The surface in question, on the HalOD1 output domain-containing protein from Haloplanus, spans helical residues, a strand, adjoining loops and the N-terminal segment. The binder is a 123-residue nanobody, numbered sequentially along its chain. All structures and outcomes here are computed, not measured.

Target sequence: MTADDRTGDDPSPLARRRYEPGDGGELSTAIVRTIAAIEDVPTDGVSIPPLYDCVDVEALDRALFGTPGTSGGAERATFRCGTYRVAVAADGWIRIYGD

Starting nanobody: QVQLVESGGGLVQAGGSLRLSCAASGSIFRILYMGWYRQAPGKERELVAAITSGGRINYADSVKGRFTISRDNAKNTVYLQMNSLKPEDTAVYYCNFLINLLVGNIILEPRYWGKGTPVTVSS

Predicted starting complex, target first:
Amino acid sequence: MTADDRTGDDPSPLARRRYEPGDGGELSTAIVRTIAAIEDVPTDGVSIPPLYDCVDVEALDRALFGTPGTSGGAERATFRCGTYRVAVAADGWIRIYGD
Amino acid sequence: QVQLVESGGGLVQAGGSLRLSCAASGSIFRILYMGWYRQAPGKERELVAAITSGGRINYADSVKGRFTISRDNAKNTVYLQMNSLKPEDTAVYYCNFLINLLVGNIILEPRYWGKGTPVTVSS
Repeated sequence: MTADDRTGDDPSPLARRRYEPGDGGELSTAIVRTIAAIEDVPTDGVSIPPLYDCVDVEALDRALFGTPGTSGGAERATFRCGTYRVAVAADGWIRIYGD
Repeated sequence: QVQLVESGGGLVQAGGSLRLSCAASGSIFRILYMGWYRQAPGKERELVAAITSGGRINYADSVKGRFTISRDNAKNTVYLQMNSLKPEDTAVYYCNFLINLLVGNIILEPRYWGKGTPVTVSS
């Protein structure tokens, strides 16, 4: 962990959440929970289409975080889902932006 | 433990040739493209040439017919043969590896950049 976690040029996200790659938690769950917090609803009440229609989350996870013995090749990934733009960084930060 | 090592740069007179190489150590998930970028002082980094694992090639218009990209998939190594060099080719040259896009609405930003290999073309 470094003292310089701020990215000075990013617009303010609607919400952000740190995802811990490589343990039992799913990236898909972390994304949906972040959106649910914006909408103040349970995760099954979010307004987005099913996440698997927006992105192949397993491929996204592997692109950012890799697999055992293999490094990920992406520093950041961005995709649209419903009215949101979702950004996931290799450092584990999920950021949700509006249109 | 991914390392990108560019080599082969240097000083050359206009009309001359250089051959760049870039090797990656380790495994990179689903490499789709290997490519060369360059950055001249005060300018943005620009794509020069890219080659897919299947051999499809793209060149920037400014280098078509003069530069040739190739790859050795077994060694995760990409080469750039630069012929008929011009002073405007002067830049630091970087290699990069792009990963496969599996869902068409994802924008991926590459993680790994080497330190670059400087190329100076004198007139």

Each mutant is made from the template, the best design so far, and compared with it. Replacements are always in the binder.

## Mutant 1

The starting nanobody has no reliable predicted pose, so no contacts can be assigned to F29 in CDR1. What does F29Y do?

Result: The rank is essentially unchanged. The added hydroxyl leaves the pose unresolved, and the template stays.

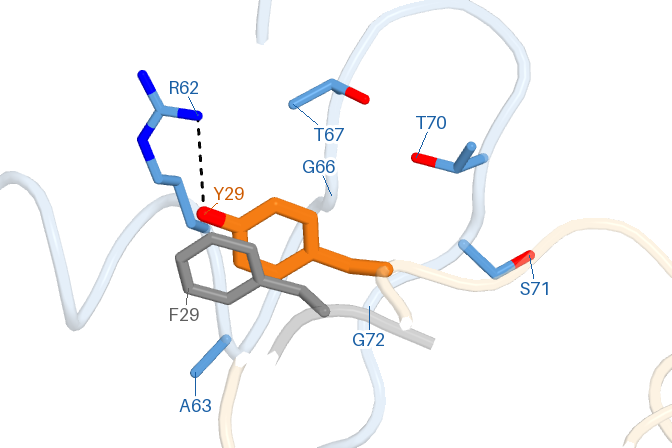
F29Y near target R62, T67 and S71, with the old side chain gray, the new one orange and target residues blue. Dashes in these pictures mark polar contacts in a single prediction; the text goes by what most predictions agree on, which may be fewer bonds.

## Mutant 2

What if F29Y is paired with I106M, at a CDR3 position that also lacks assignable contacts?

Result: Predicted affinity is higher, and this becomes the template. A pose emerges with M106 against target V55, A59 and L60, while Y29 touches target R62 and T67 and makes a backbone hydrogen bond with S71. Since F29Y alone changes little, flexible methionine probably makes the difference by fitting this hydrophobic patch.

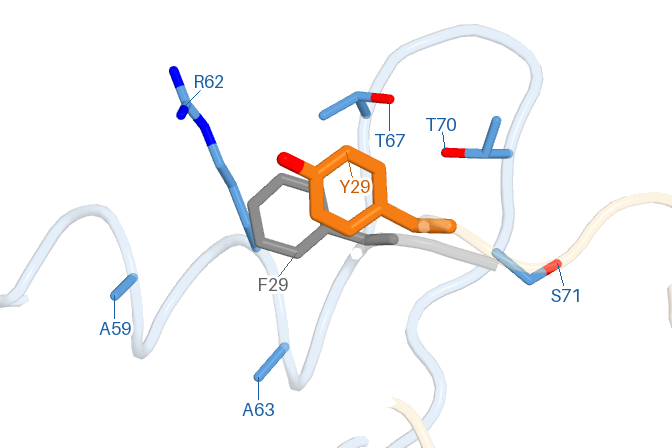
F29Y near target R62, T67 and S71.

## Mutant 3

Binder R111 forms a salt bridge with target E75 and a backbone hydrogen bond with G73, and touches A74 and A90. How does R111K fare with M106I, which replaces the methionine lying on target V55, A59 and L60?

Result: This mutant ranks lower, and its pose becomes uncertain. Every design with I106 lacks a reliable pose, so the reversion may suffice to explain this; lysine's effect cannot be separated.

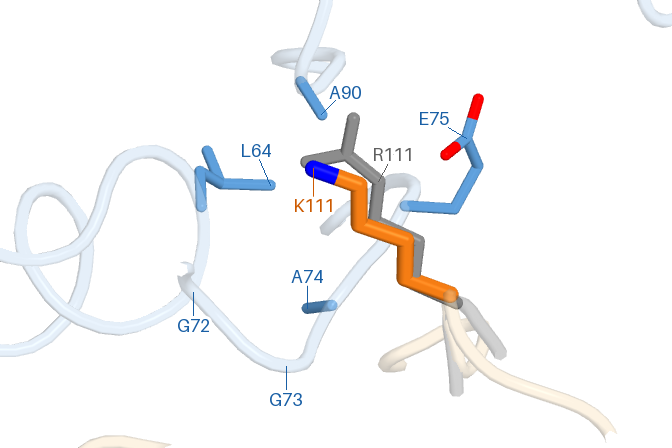
R111K near target G73, A74, E75 and A90.

## Mutant 4

Binder Y112, in CDR3, rests against target S71. What follows from Y112N?

Result: Predicted affinity is lower, with no dependable pose. The aromatic ring may supply packing or loop support that small, polar asparagine cannot.

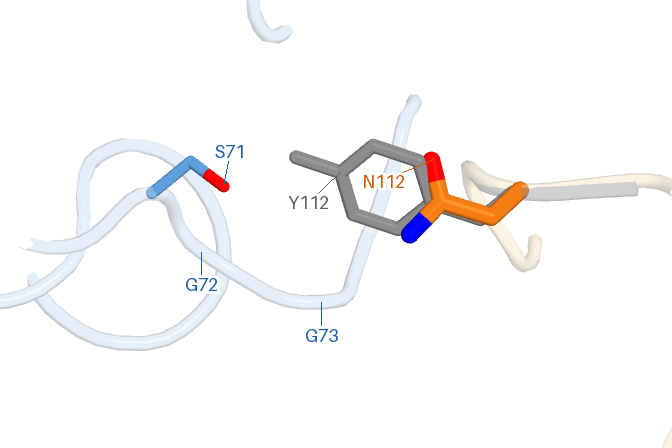
Y112N near target S71, G72 and G73.

## Mutant 5

In CDR3, L101 has no persistent target contact and V103 only grazes target A59. What do L101E and V103A do?

Result: The rank holds about level, and the template stays. A103 touches target D56 and E101 finds no steady partner, suggesting that neither original side chain is essential.

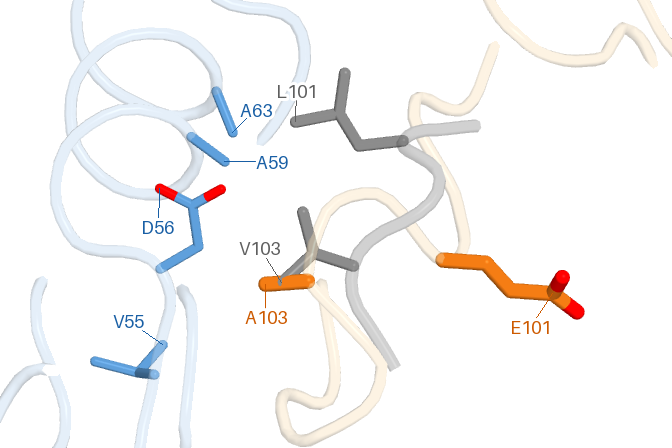
V103A and L101E near target V55, D56 and A59.

## Mutant 6

Binder R111 pairs with target E75, and Y112 touches target S71. What happens with R111G and Y112E?

Result: The mutant ranks lower and has no reliable pose. Losing the positive charge, losing the ring or bringing an acid near target E75 could each contribute.

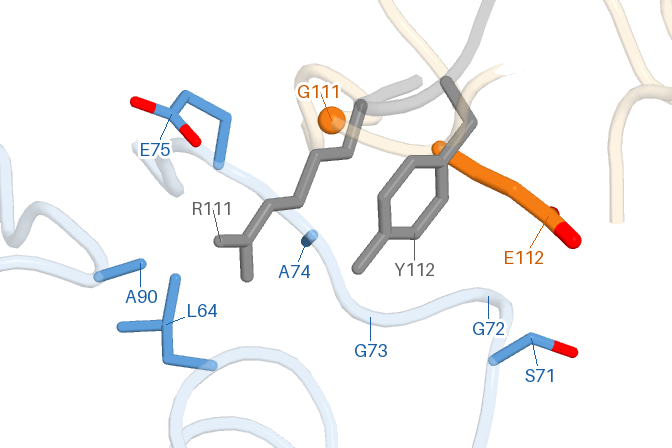
R111G and Y112E near target S71, A74 and E75.

## Mutant 7

Binder I107 shares a backbone hydrogen bond with target T78. How does I107T fare alongside Y112H, at the contact with target S71?

Result: Again predicted affinity is lower and the pose uncertain. Threonine keeps the same backbone groups, so suspicion falls on losing Y112, though neither replacement is isolated.

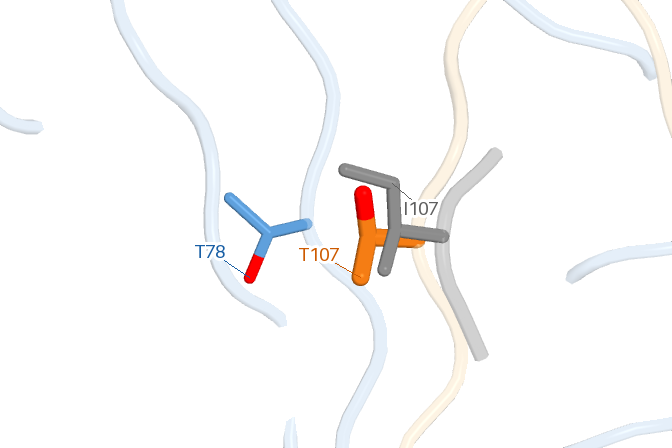
I107T beside target T78.

## Mutant 8

L102, in CDR3, makes no lasting contact with the target. What does L102R do?

Result: Predicted affinity is much higher, making this the template. The pose shifts: binder P110, R111 and Y112 gain contacts with target G72, while S27 loses target T70 and S71, and Y29 loses T67. R102 itself has no steady partner, so direct contact does not explain the gain. Its charge may suit this acidic target, or it may alter the loop's shape.

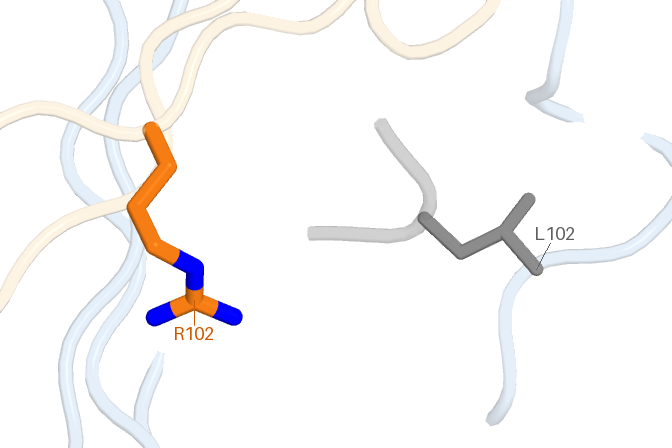
L102R with the old binder laid onto the new pose and no target residue close enough to draw.

## Mutant 9

Binder Y33 lies against target D5, and R56 in CDR2 brushes target D4 and D5. What comes of Y33K with R56H?

Result: The two designs rank about equally, so the template stays. K33 makes no steady contact despite its charge, and H56 just reaches target D5. These contacts appear to matter little.

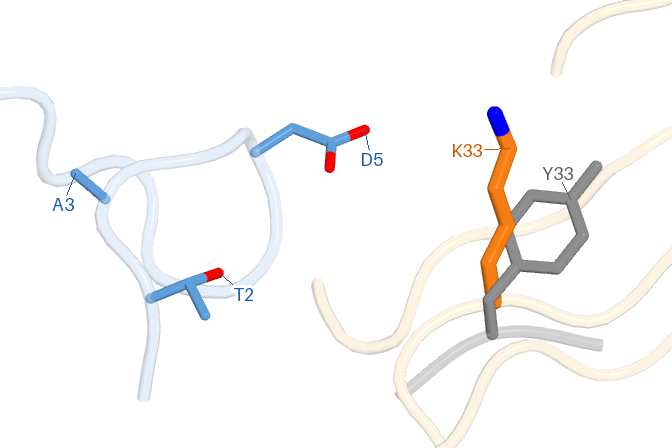
Y33K near target T2, A3 and D5.

## Mutant 10

L32, in CDR1, lightly touches target R6. What is the effect of L32Y?

Result: It ranks far lower. The pose shifts and Y32 has no stable target contact, leaving the size of the loss unexplained.

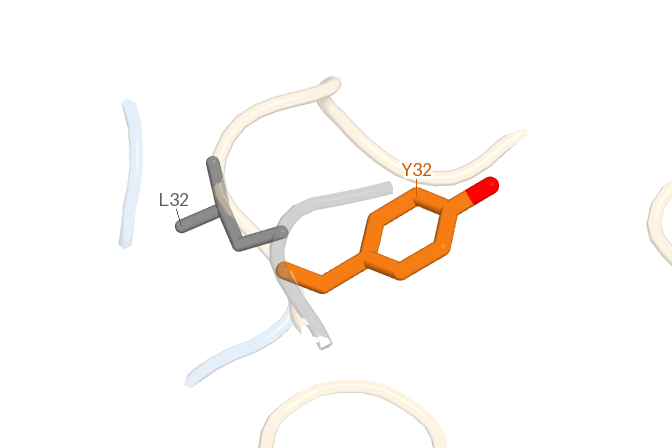
L32Y with the old binder laid onto the new pose and no target residue close enough to draw.

## Mutant 11

Binder E109 forms a salt bridge with target R6, touches R76 and makes backbone hydrogen bonds with E75 and R76. What happens when E109L joins I107F, at the backbone link to target T78?

Result: Predicted affinity is lower. Both positions keep their backbone bonds, but L109 loses target R6. The missing salt bridge is a plausible cause, although F107 may contribute.

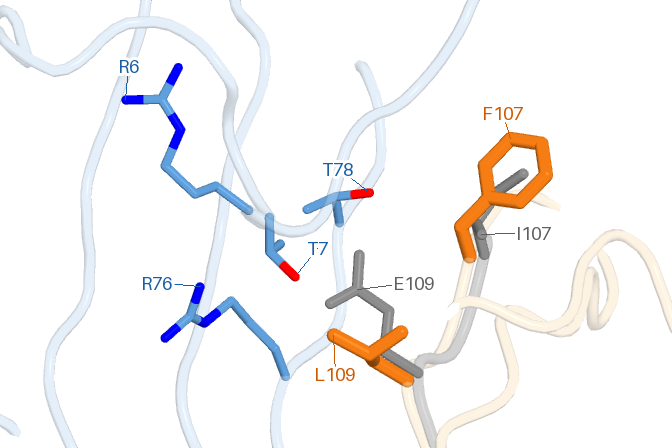
E109L and I107F near target R6, R76 and T78.

## Mutant 12

Binder M106 covers target V55, A59 and L60, while L108 covers target A63, A74 and A77. How do M106F and L108I fare?

Result: The pair ranks lower. F106 adds target A63, but I108 keeps only A74. Branching nearer the backbone may deny isoleucine the reach of leucine, or the ring may crowd it.

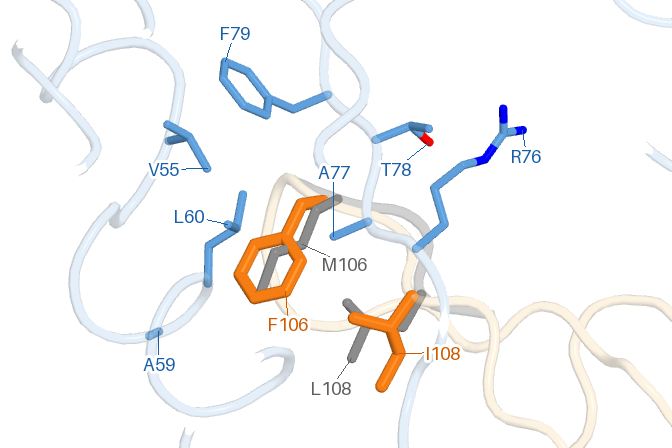
M106F and L108I near target V55, A59, L60 and A77.

## Mutant 13

At those same hydrophobic contacts, what about M106L with L108F?

Result: Here predicted affinity is much lower. L106 keeps target V55 and gains F79 but loses A59 and L60, while F108 loses target A74. Both replacements are hydrophobic, so shape probably matters, though their effects cannot be separated.

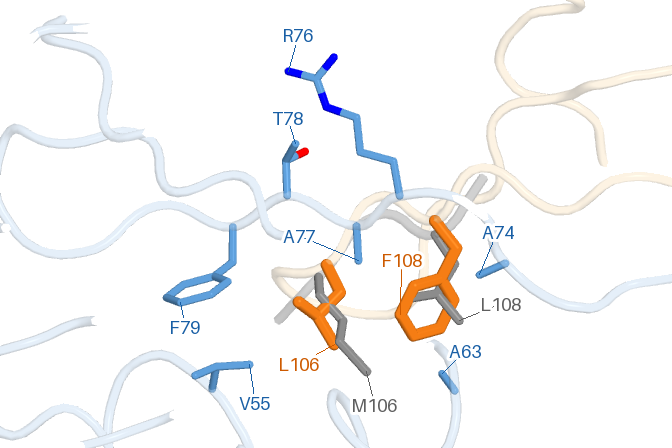
M106L and L108F near target V55, A63, A77 and F79.

## Mutant 14

Binder I107 bonds to target T78 through its backbone, and P110 touches target G72. What do I107D and P110I do?

Result: This mutant ranks higher and becomes the template. D107 keeps the backbone bond and I110 settles against target A74, although binder R111 and Y112 lose target G72, and R111 its bond to G73. Replacing proline may let the loop lie better along the target strand, but neither change is tested alone.

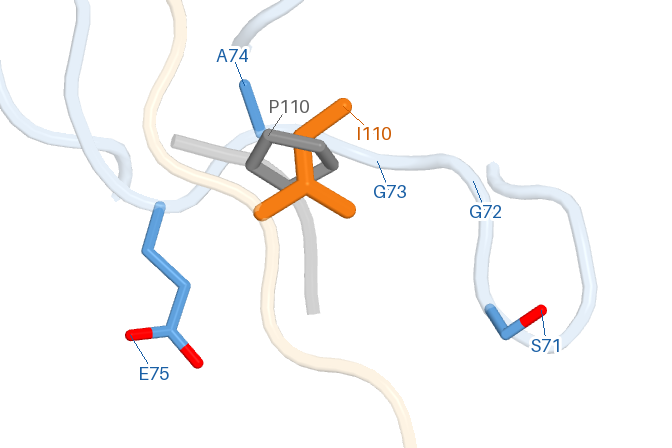
P110I near target G72, A74 and E75.

## Mutant 15

T52 in CDR2 skims target D4, and L98 in CDR3 skims target R6 and E75. What follows from T52H with L98E?

Result: Predicted affinity is lower, even though H52 touches target D5, E98 forms a salt bridge with target R6, and contacts with target G72 return. The added contacts do not explain this; an acid near target E75 may carry a cost.

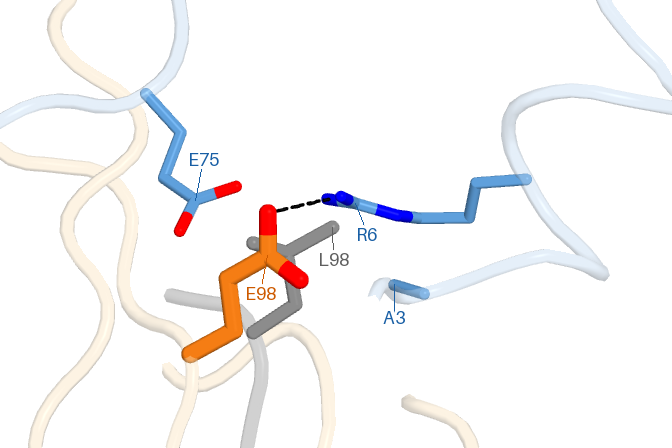
L98E near target A3, R6 and E75.

## Mutant 16

Binder L32 now has no steady target contact. What does L32F do?

Result: There is little change in rank, and the template stays. F32 rests on target R6 without evident benefit. Its tolerance suggests that bulk alone does not explain L32Y, though the templates differ.

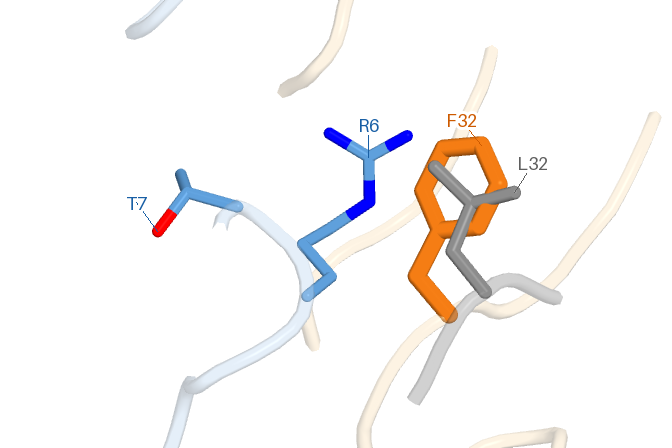
L32F near target R6 and T7.

## Mutant 17

What if that noncontacting leucine takes L32E, while D107I restores isoleucine at the backbone link to target T78?

Result: The mutant ranks higher and becomes the template. E32 has no steady partner, I107 keeps the backbone bond, and binder E109 loses a salt bridge with target R76. These contacts do not account for the gain. Isoleucine's preference for extended backbones may help, but E32 could also be responsible.

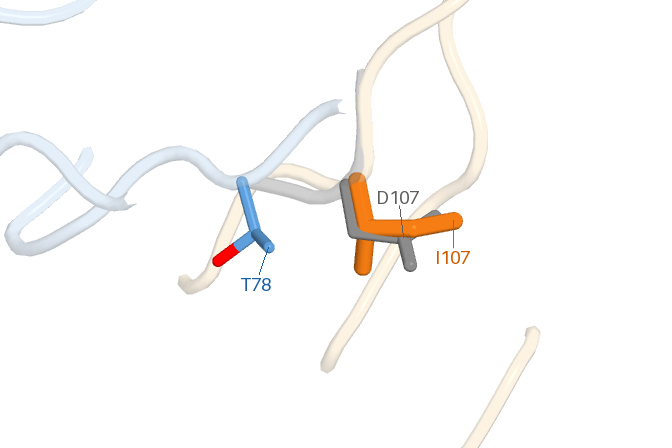
D107I beside target T78.

## What the target wants

Mutant 17 is the best design overall, carrying F29Y, L32E, L102R, I106M and P110I. It ranks far higher than the start and has a confidently predicted interface.

Final nanobody: QVQLVESGGGLVQAGGSLRLSCAASGSIYRIEYMGWYRQAPGKERELVAAITSGGRINYADSVKGRFTISRDNAKNTVYLQMNSLKPEDTAVYYCNFLINLRVGNMILEIRYWGKGTPVTVSS

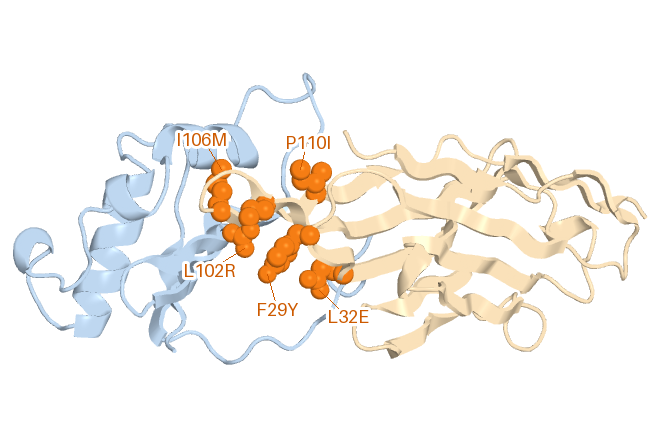
The final complex, with the target pale blue, the binder pale orange and side chains that differ from the start as orange spheres.

The predictions favor an interface carried by CDR3, with methionine at binder position 106 on target V55, A59 and L60, and leucine at 108 on target A63, A74 and A77. Backbone hydrogen bonds tie binder I107 to target T78 and binder E109 to target E75 and R76. Binder N105 adds a hydrogen bond to the backbone of target C54, and I110 lies on target A74.

Around this core, the models favor complementary charges: an acid at binder position 109 for target R6, and arginine at 111 for target D5 and E75. They also favor R102 and Y112, although neither is among the final design's main contacts.

The predictions argue against tyrosine at 32, small polar residues at 112 and the tested hydrophobic swaps at 106 and 108. Extra contacts with the target's N-terminal segment bring no predicted gain in these mutants.